# An antibody Fv against a VapC family toxin

How do you grip a surface where oily side chains sit among charges and exposed loop backbone? A binder has to cover the nonpolar patches without leaving polar groups stranded. That was the problem posed by our target, a VapC family toxin from a type II toxin-antitoxin system of the Terrabacteria group.

The target sequence: MKLLLDTHSLIWFLSGDLRLSFPARQLIEDTNNERFVSIASLWEIAIKVSIGKLQLHRPFEELFSTNSSLTVLSC

The starting Fv: VH: EVQLVESGGGLVQPGGSLRLSCAASGFTYDYSYTHWVRQAPGKGLEWVASIYPSDGYTSYADSVKGRFTISADTSKNTAYLQMNSLRAEDTAVYYCARNLGYYMAYWGQGTLVTVSS VL: DIQMTQSPSSLSASVGDRVTITCRASQSIYKYLAWYQQKPGKAPKLLIYSASTLQSGVPSRFSGSRSGTDFTLTISSLQPEDFATYYCQQGLNLPLTFGQGTKVEIK

Folding the sequences together gives this model.
Amino acid sequence: MKLLLDTHSLIWFLSGDLRLSFPARQLIEDTNNERFVSIASLWEIAIKVSIGKLQLHRPFEELFSTNSSLTVLSC
Amino acid sequence: EVQLVESGGGLVQPGGSLRLSCAASGFTYDYSYTHWVRQAPGKGLEWVASIYPSDGYTSYADSVKGRFTISADTSKNTAYLQMNSLRAEDTAVYYCARNLGYYMAYWGQGTLVTVSS
Amino acid sequence: DIQMTQSPSSLSASVGDRVTITCRASQSIYKYLAWYQQKPGKAPKLLIYSASTLQSGVPSRFSGSRSGTDFTLTISSLQPEDFATYYCQQGLNLPLTFGQGTKVEIK
Repeated sequence: MKLLLDTHSLIWFLSGDLRLSFPARQLIEDTNNERFVSIASLWEIAIKVSIGKLQLHRPFEELFSTNSSLTVLSC
Repeated sequence: EVQLVESGGGLVQPGGSLRLSCAASGFTYDYSYTHWVRQAPGKGLEWVASIYPSDGYTSYADSVKGRFTISADTSKNTAYLQMNSLRAEDTAVYYCARNLGYYMAYWGQGTLVTVSS
Repeated sequence: DIQMTQSPSSLSASVGDRVTITCRASQSIYKYLAWYQQKPGKAPKLLIYSASTLQSGVPSRFSGSRSGTDFTLTISSLQPEDFATYYCQQGLNLPLTFGQGTKVEIK
């Protein structure tokens, strides 16, 4: 399945927001799905991590460069 | 290093009120849940309330709805639990905890609340 | 609401023993389960998240597994410092719920 992740959904998932539904969390976590994010969303997350507003289990750069099927949209 | 410090516990009569504080040091985590979890003497852990500080979304256990209010002041890196209409069964050590992702990775040392005549 | 049923409620074991604690969810929670260790007079400490992932700094003798709605915490070789009460917790939905706890006593 092809998923376009907006900034809020991605932040909800990474921050563990319990309002994000179980089916949505399963879709985001399924490595068989193609996941698309904008570069602007990645920069917003990177800023939040750098200023201490958001913490991740793994370094930010590892989440998006190793075991992820994420595709970054530059426009 | 992230540290959480609870304060405001004490002895209070039934029907009374207390306000607990949970001060965080280190980075502020606006995008993570803060929880209050209590443990009655000799008993297990019971979730009480949660707040997501970024937008102020709150949730409460049925046993405390209408009596307890959780809040946060992100400028002070502090969460609060206002406890009203206290009952003997509210006697417990109250922990604050903060999530990393979906799981409570950071815990304070707890503050004791005793509700007794 | 999701109930977490933990067993046994207590156990005694010798240093070096393999210890197994189980936790059953009342409905599917996928891998959204955590294990905590709590020593007397101390706050809980996160051991395992996402059913099987060790938290940073946790010794490798601890492991977690899932089979459907059944979750297992295993201590492969019990050490004296492992005397504690262990709790499972589902991280899927509010209200968040804990198992009743398992007290591990060292003989």

HC and LC mark the binder's heavy and light chains, each numbered sequentially, and residues without either label belong to the target. Every structure and every effect on binding here was computed, and none was measured. Each design was compared with the parent, meaning the best design up to that point.

## 1. LC Y49Q

Now, when it came to LC Y49Q, predicted binding stayed where it was. The framework residue LC Tyr49 had rested against His57, which glutamine only grazed, and HC Leu100 lost contact with Leu56. Apparently that ring was dispensable here, but the parent was kept.

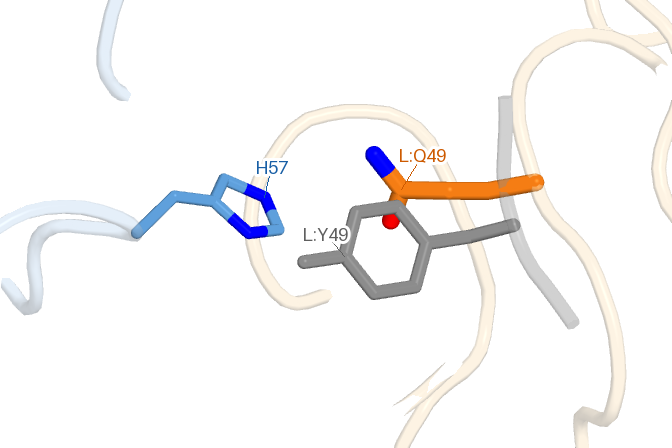
LC Y49Q beside His57, with the old side chain in gray, the new one in orange and target residues in blue. In every panel, a dashed line is a polar contact in that particular model; the description keeps to bonds found in a majority of the models.

## 2. LC Y32E

The binder was changed by LC Y32E, and predicted binding suffered. In CDR-L1, LC Tyr32 had lain against Phe22 and Arg25 and hydrogen-bonded to Glu29. The variant could not be placed reliably, but losing a ring and bringing a carboxylate near Glu29 were both plausible costs.

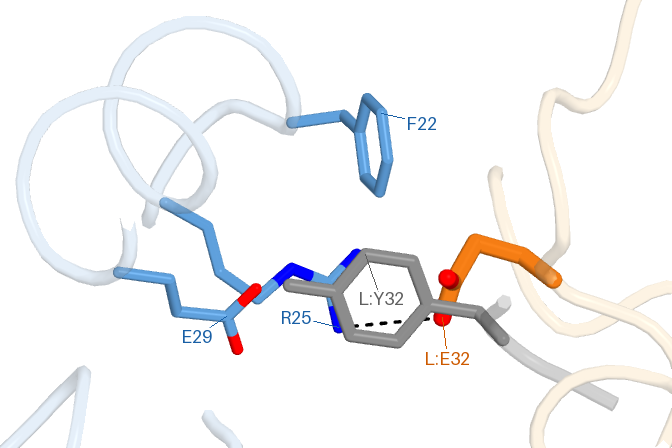
LC Y32E with Phe22, Arg25 and Glu29.

## 3. LC G91E

Predicted affinity for the LC G91E variant stayed about the same. LC Gly91, in CDR-L3, had only brushed Leu18 and Arg25. Glutamate gave a backbone hydrogen bond to Arg25 but no salt bridge, so its charge seemed to go unused. It was not retained.

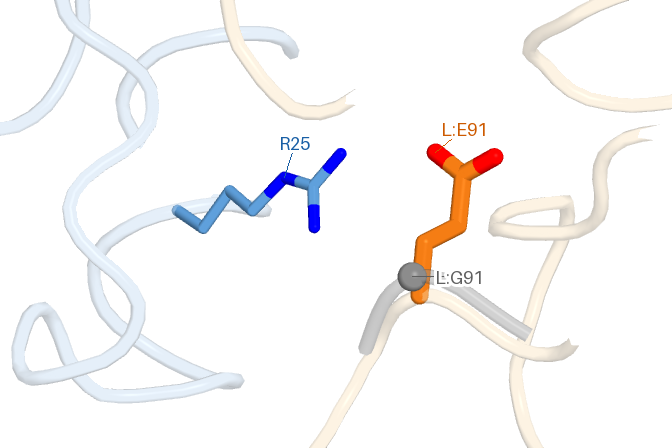
LC G91E with Arg25.

## 4. LC Y32H

Modelled binding after LC Y32H was reduced. Histidine kept the hydrogen bond to Glu29 and both touched and hydrogen-bonded to Arg25, yet it lost Phe22. Taken with the glutamate result, this suggested that polar contacts could not replace tyrosine's broad ring.

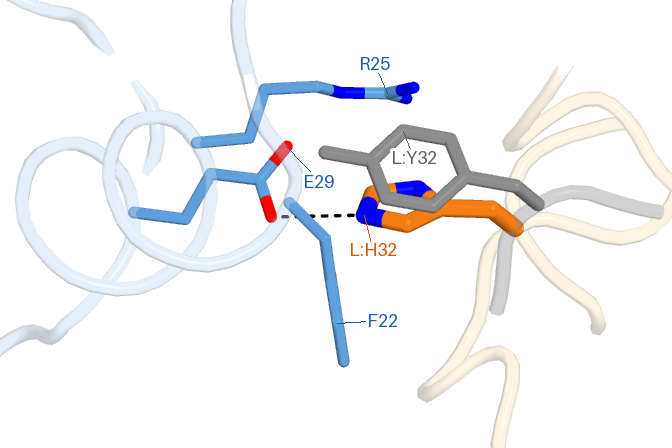
LC Y32H with Phe22, Arg25 and Glu29.

## 5. HC Y102N

The thing to know about HC Y102N is that it greatly weakened the predicted interaction. HC Tyr102, in CDR-H3, had spanned Gly16, Asp17, Leu18 and Arg25. No dependable pose emerged with asparagine, which was probably too short and polar to cover that surface.

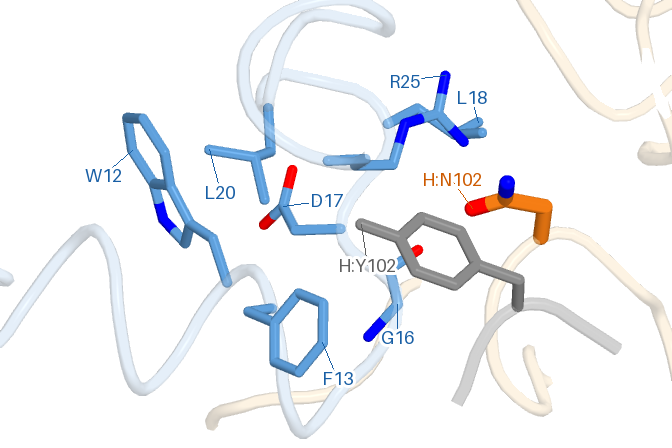
HC Y102N with target residues including Gly16, Asp17, Leu18 and Arg25.

## 6. HC Y52W, LC Y30F and LC G91A

With HC Y52W, LC Y30F and LC G91A together, predicted binding improved, and this became the parent. In CDR-H2, tryptophan gave up tyrosine's hydrogen bond to Ser15 but covered Gly16 as well as Ser15 and Asp17. LC Phe30 kept Phe22 and added Glu29, while LC Ala91 remained peripheral.

Nearby, HC Tyr102 gained a hydrogen bond to the Phe13 backbone, though it and HC Tyr33 lost contacts with Asp17. Broader aromatic coverage may have helped, but this design alone could not apportion the credit.

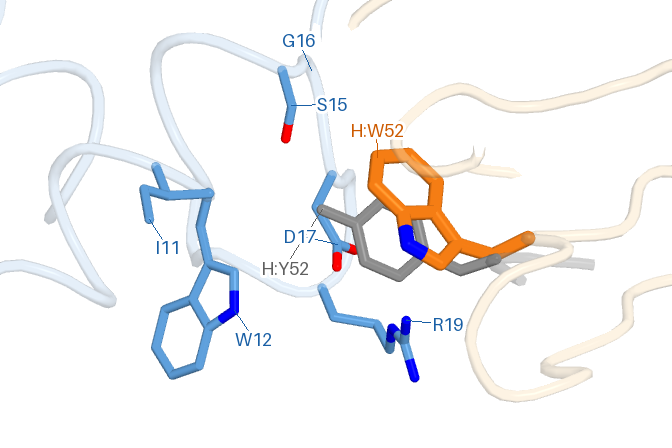
HC Y52W with target residues including Ser15, Gly16 and Asp17.

## 7. HC W52Y, HC L100E and HC Y103G

When it came to HC W52Y, HC L100E and HC Y103G, predicted binding got far worse. The parent's HC Leu100 had nestled against Gln55, Leu56 and His57, HC Tyr103 had skimmed His57, and HC Trp52 had covered Ser15 through Asp17. The variant had no trustworthy pose. A charge in leucine's place could have been costly, as could either loss of ring surface.

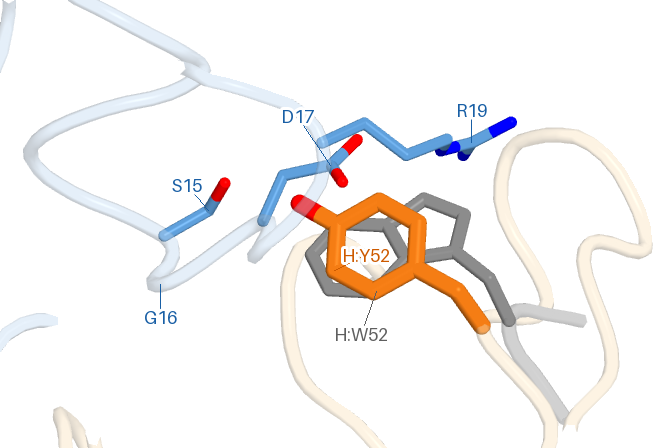
HC W52Y, laid onto the parent's pose, with Ser15, Gly16, Asp17 and Arg19.

## 8. HC L100S, HC G101L and LC Y49W

The binder next received HC L100S, HC G101L and LC Y49W, and what followed was a large predicted impairment, with no convincing pose. Serine removed leucine's bulk beside Gln55 through His57. The new leucine may have crowded the spot where HC Gly101 had skirted Leu14 through Gly16, and tryptophan enlarged the ring beside His57. Their effects could not be separated.

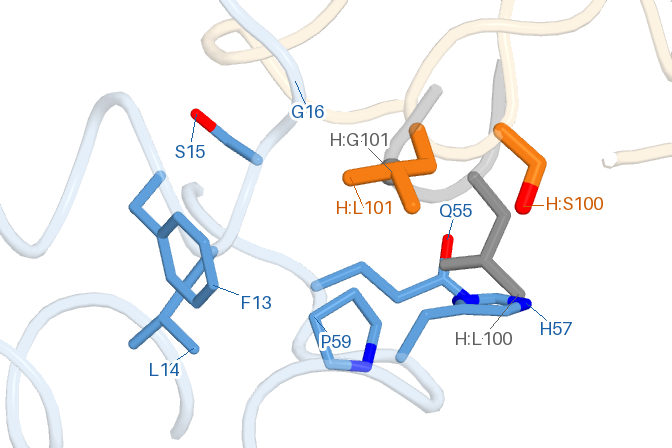
HC G101L and HC L100S with target residues including Leu14, Ser15, Gly16, Gln55 and His57.

## 9. HC S32Y, LC Y49V and LC N93S

Predicted affinity for the variant with HC S32Y, LC Y49V and LC N93S went down. HC position 32 had no lasting target contact either way, LC Val49 lost His57, and LC Ser93 lost a glancing contact with Arg25. In CDR-H1, backbone hydrogen bonds to Lys53 and Leu18 gave way to hydrogen bonds with Lys48 and Asp17, perhaps a poor trade.

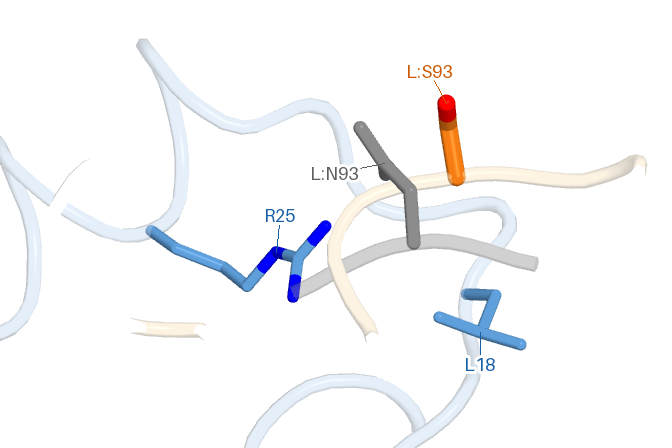
LC N93S with Leu18 and Arg25.

## 10. LC L92G

Modelled binding after LC L92G was improved, and the substitution was carried forward. Glycine lost leucine's contact with Phe22 but kept the backbone hydrogen bond to Arg25. Elsewhere, HC Tyr31 picked up Leu54 and HC Tyr106 lost its hydrogen bond to Gln55. These contacts did not readily explain the gain, though a more flexible CDR-L3 might have.

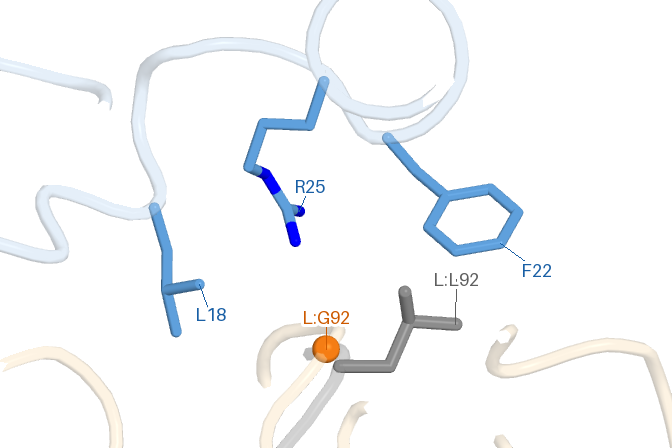
LC L92G with Leu18, Phe22 and Arg25.

## 11. HC P53L

The thing to know about HC P53L is that it strengthened the predicted interaction, giving us a new parent. Neither proline nor leucine at this CDR-H2 position held a target contact. However, HC Tyr29 gained a backbone-to-backbone hydrogen bond with Gly52 and packed against Leu54, so the effect was probably indirect, through the seating of neighbouring CDR-H1.

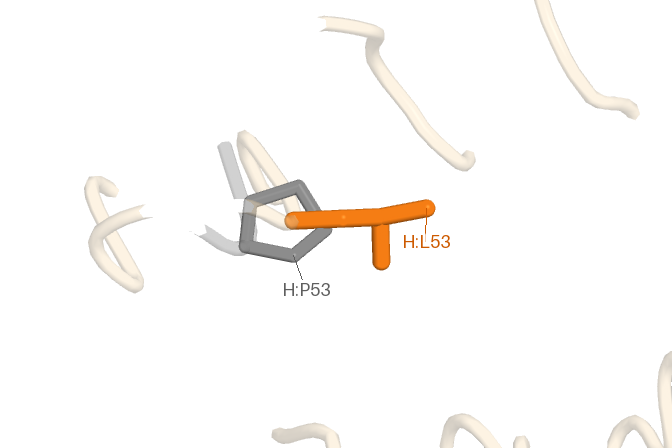
HC P53L, with no target residue near enough to be drawn.

## 12. HC W52Y

With HC W52Y alone, predicted binding deteriorated relative to the parent. Tyrosine restored the hydrogen bond to Ser15 but packed only on Asp17. HC Tyr102 exchanged its hydrogen bond to the Phe13 backbone for one to the Asp17 backbone. Here the position was isolated, and tryptophan's wider face seemed worth more than tyrosine's hydroxyl.

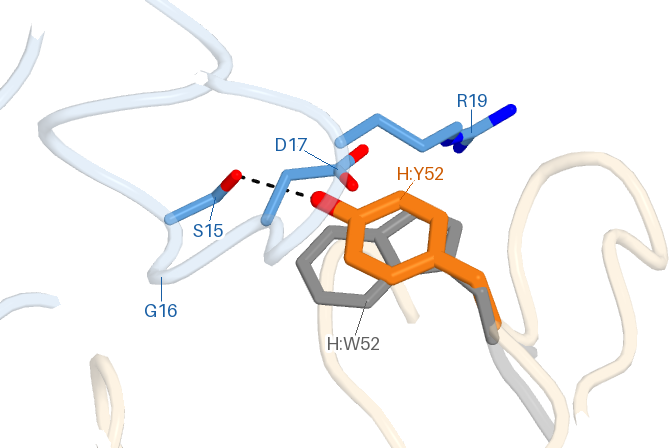
HC W52Y with Ser15, Gly16, Asp17 and Arg19.

## 13. HC W52Y, LC T53I and LC N93Q

Now, for HC W52Y combined with LC T53I and LC N93Q, predicted binding got worse. Tyrosine again gave up packing on Ser15 and Gly16, and LC Gly92 lost its hydrogen bond to Arg25. LC Ile53 met Arg58 more fully than threonine had, while LC Gln93 stayed marginal. Neither apparently made up for the missing tryptophan.

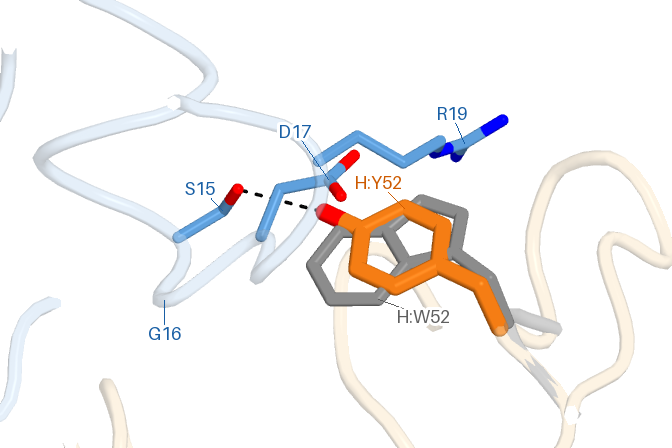
HC W52Y with Ser15, Gly16, Asp17 and Arg19.

## 14. HC Y31L

The binder was changed by HC Y31L, with no net predicted effect, so the parent stood. In CDR-H1, leucine lost tyrosine's reach to Ile11 and Lys48 but kept the packing on Lys53 and Leu54 and the backbone hydrogen bond with Lys53. Those shared contacts may have been the ones that mattered.

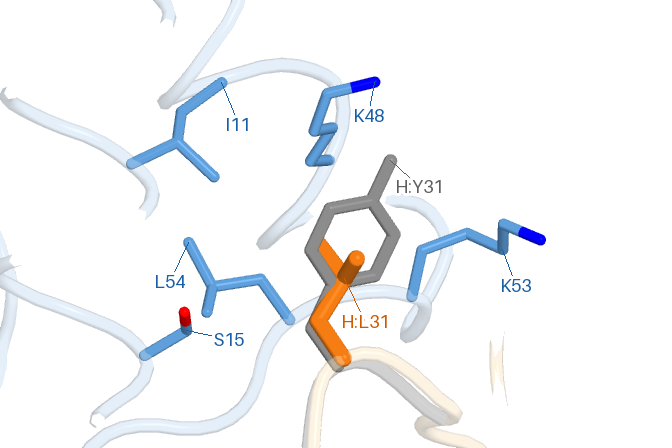
HC Y31L with target residues including Ile11, Lys48, Lys53 and Leu54.

## 15. HC D55N, LC Y49M and LC G92R

Predicted affinity for the variant with HC D55N, LC Y49M and LC G92R fell. Neutral asparagine lost the salt bridge from HC Asp55 to Arg19. LC Met49 still touched His57, but HC Leu100 and LC Gln55 lost their hydrogen bonds to it. LC Arg92 restored packing on Phe22 while bringing positive charge near Arg25. Any of these could have contributed.

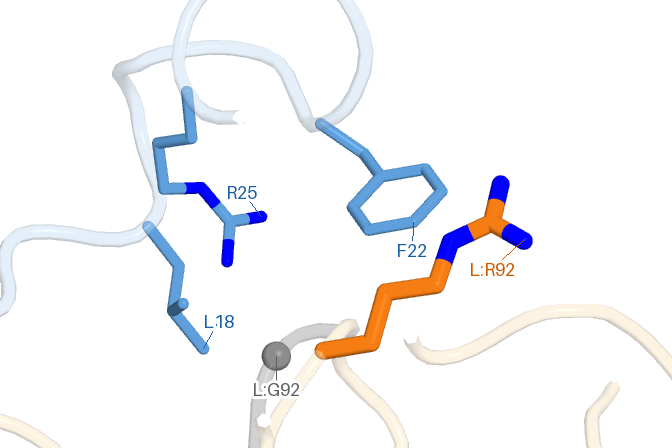
LC G92R with Leu18, Phe22 and Arg25.

## 16. LC N93Q

Modelled binding after LC N93Q was essentially unchanged, and asparagine stayed. The longer amide traded a faint contact with Phe22 for one with Arg25, as might be expected at the rim of an interface.

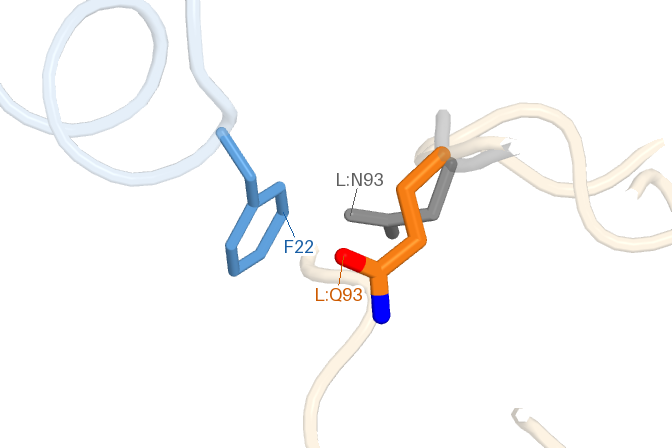
LC N93Q with Phe22.

## 17. LC T53Y

The thing to know about LC T53Y is that it left the predicted interaction much as it was. In CDR-L2, tyrosine leaned on Arg58, which threonine had scarcely reached. Aromatic rings often suit arginine, but this pairing seemed to add little and was not kept.

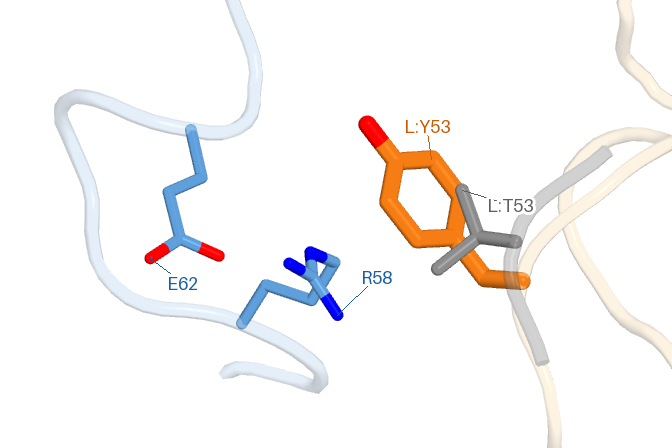
LC T53Y with Arg58 and Glu62.

## 18. HC Y33R

With HC Y33R, predicted binding deteriorated relative to the parent. HC Tyr33 had both packed on Leu18 and hydrogen-bonded to its backbone. Arginine bonded instead to the backbone of Ser15 and Gly16, while HC Trp52 lost its packing there and contacted Asp17 and Arg19. Arginine thus appeared to abandon a nonpolar patch and displace a useful neighbour.

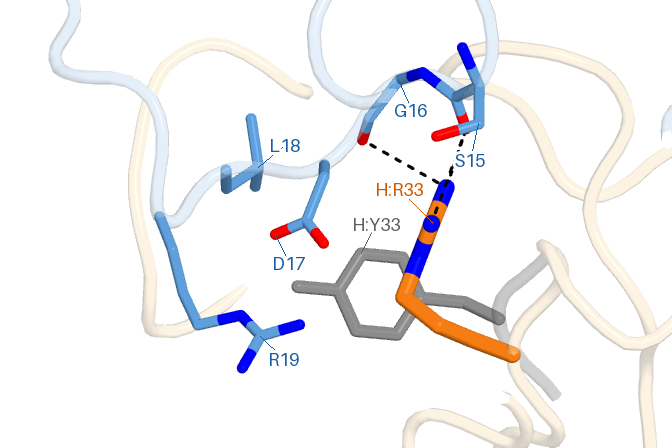
HC Y33R with Ser15, Gly16, Asp17, Leu18 and Arg19.

## What this target wants

The best was design 11, which carried HC Y52W, HC P53L, LC Y30F, LC G91A and LC L92G. Its predicted binding was far better than that of the starting Fv, although the modelled interface was only moderately certain.

Its sequence: VH: EVQLVESGGGLVQPGGSLRLSCAASGFTYDYSYTHWVRQAPGKGLEWVASIWLSDGYTSYADSVKGRFTISADTSKNTAYLQMNSLRAEDTAVYYCARNLGYYMAYWGQGTLVTVSS VL: DIQMTQSPSSLSASVGDRVTITCRASQSIFKYLAWYQQKPGKAPKLLIYSASTLQSGVPSRFSGSRSGTDFTLTISSLQPEDFATYYCQQAGNLPLTFGQGTKVEIK

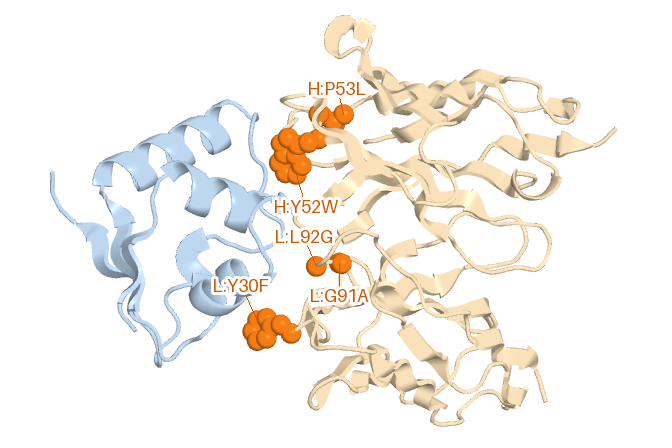
The final complex, with the target in pale blue, the binder in pale orange and side chains that differ from the start as orange spheres.

The predictions favored large aromatic side chains at the core: HC Trp52 over Ser15 through Asp17, HC Tyr33 on Leu18, HC Tyr102 across Gly16, Leu18 and Arg25, and LC Tyr32 against Phe22 and Arg25, with a hydrogen bond to Glu29. They also favored glycine at LC 92 and leucine in place of proline at HC 53, probably for reasons of loop shape.

CDR-H1 held Gly52 and Lys53 through backbone hydrogen bonds, and leucine served about as well as tyrosine at HC 31. Nonpolar HC Leu100, small HC Gly101 and acidic HC Asp55 looked worth keeping, though they were changed only in combinations. Single substitutions at LC 49, 53, 91 and 93 made little difference. Above all, the predictions argued against trading the core rings for smaller or charged side chains, even when the replacement brought new hydrogen bonds.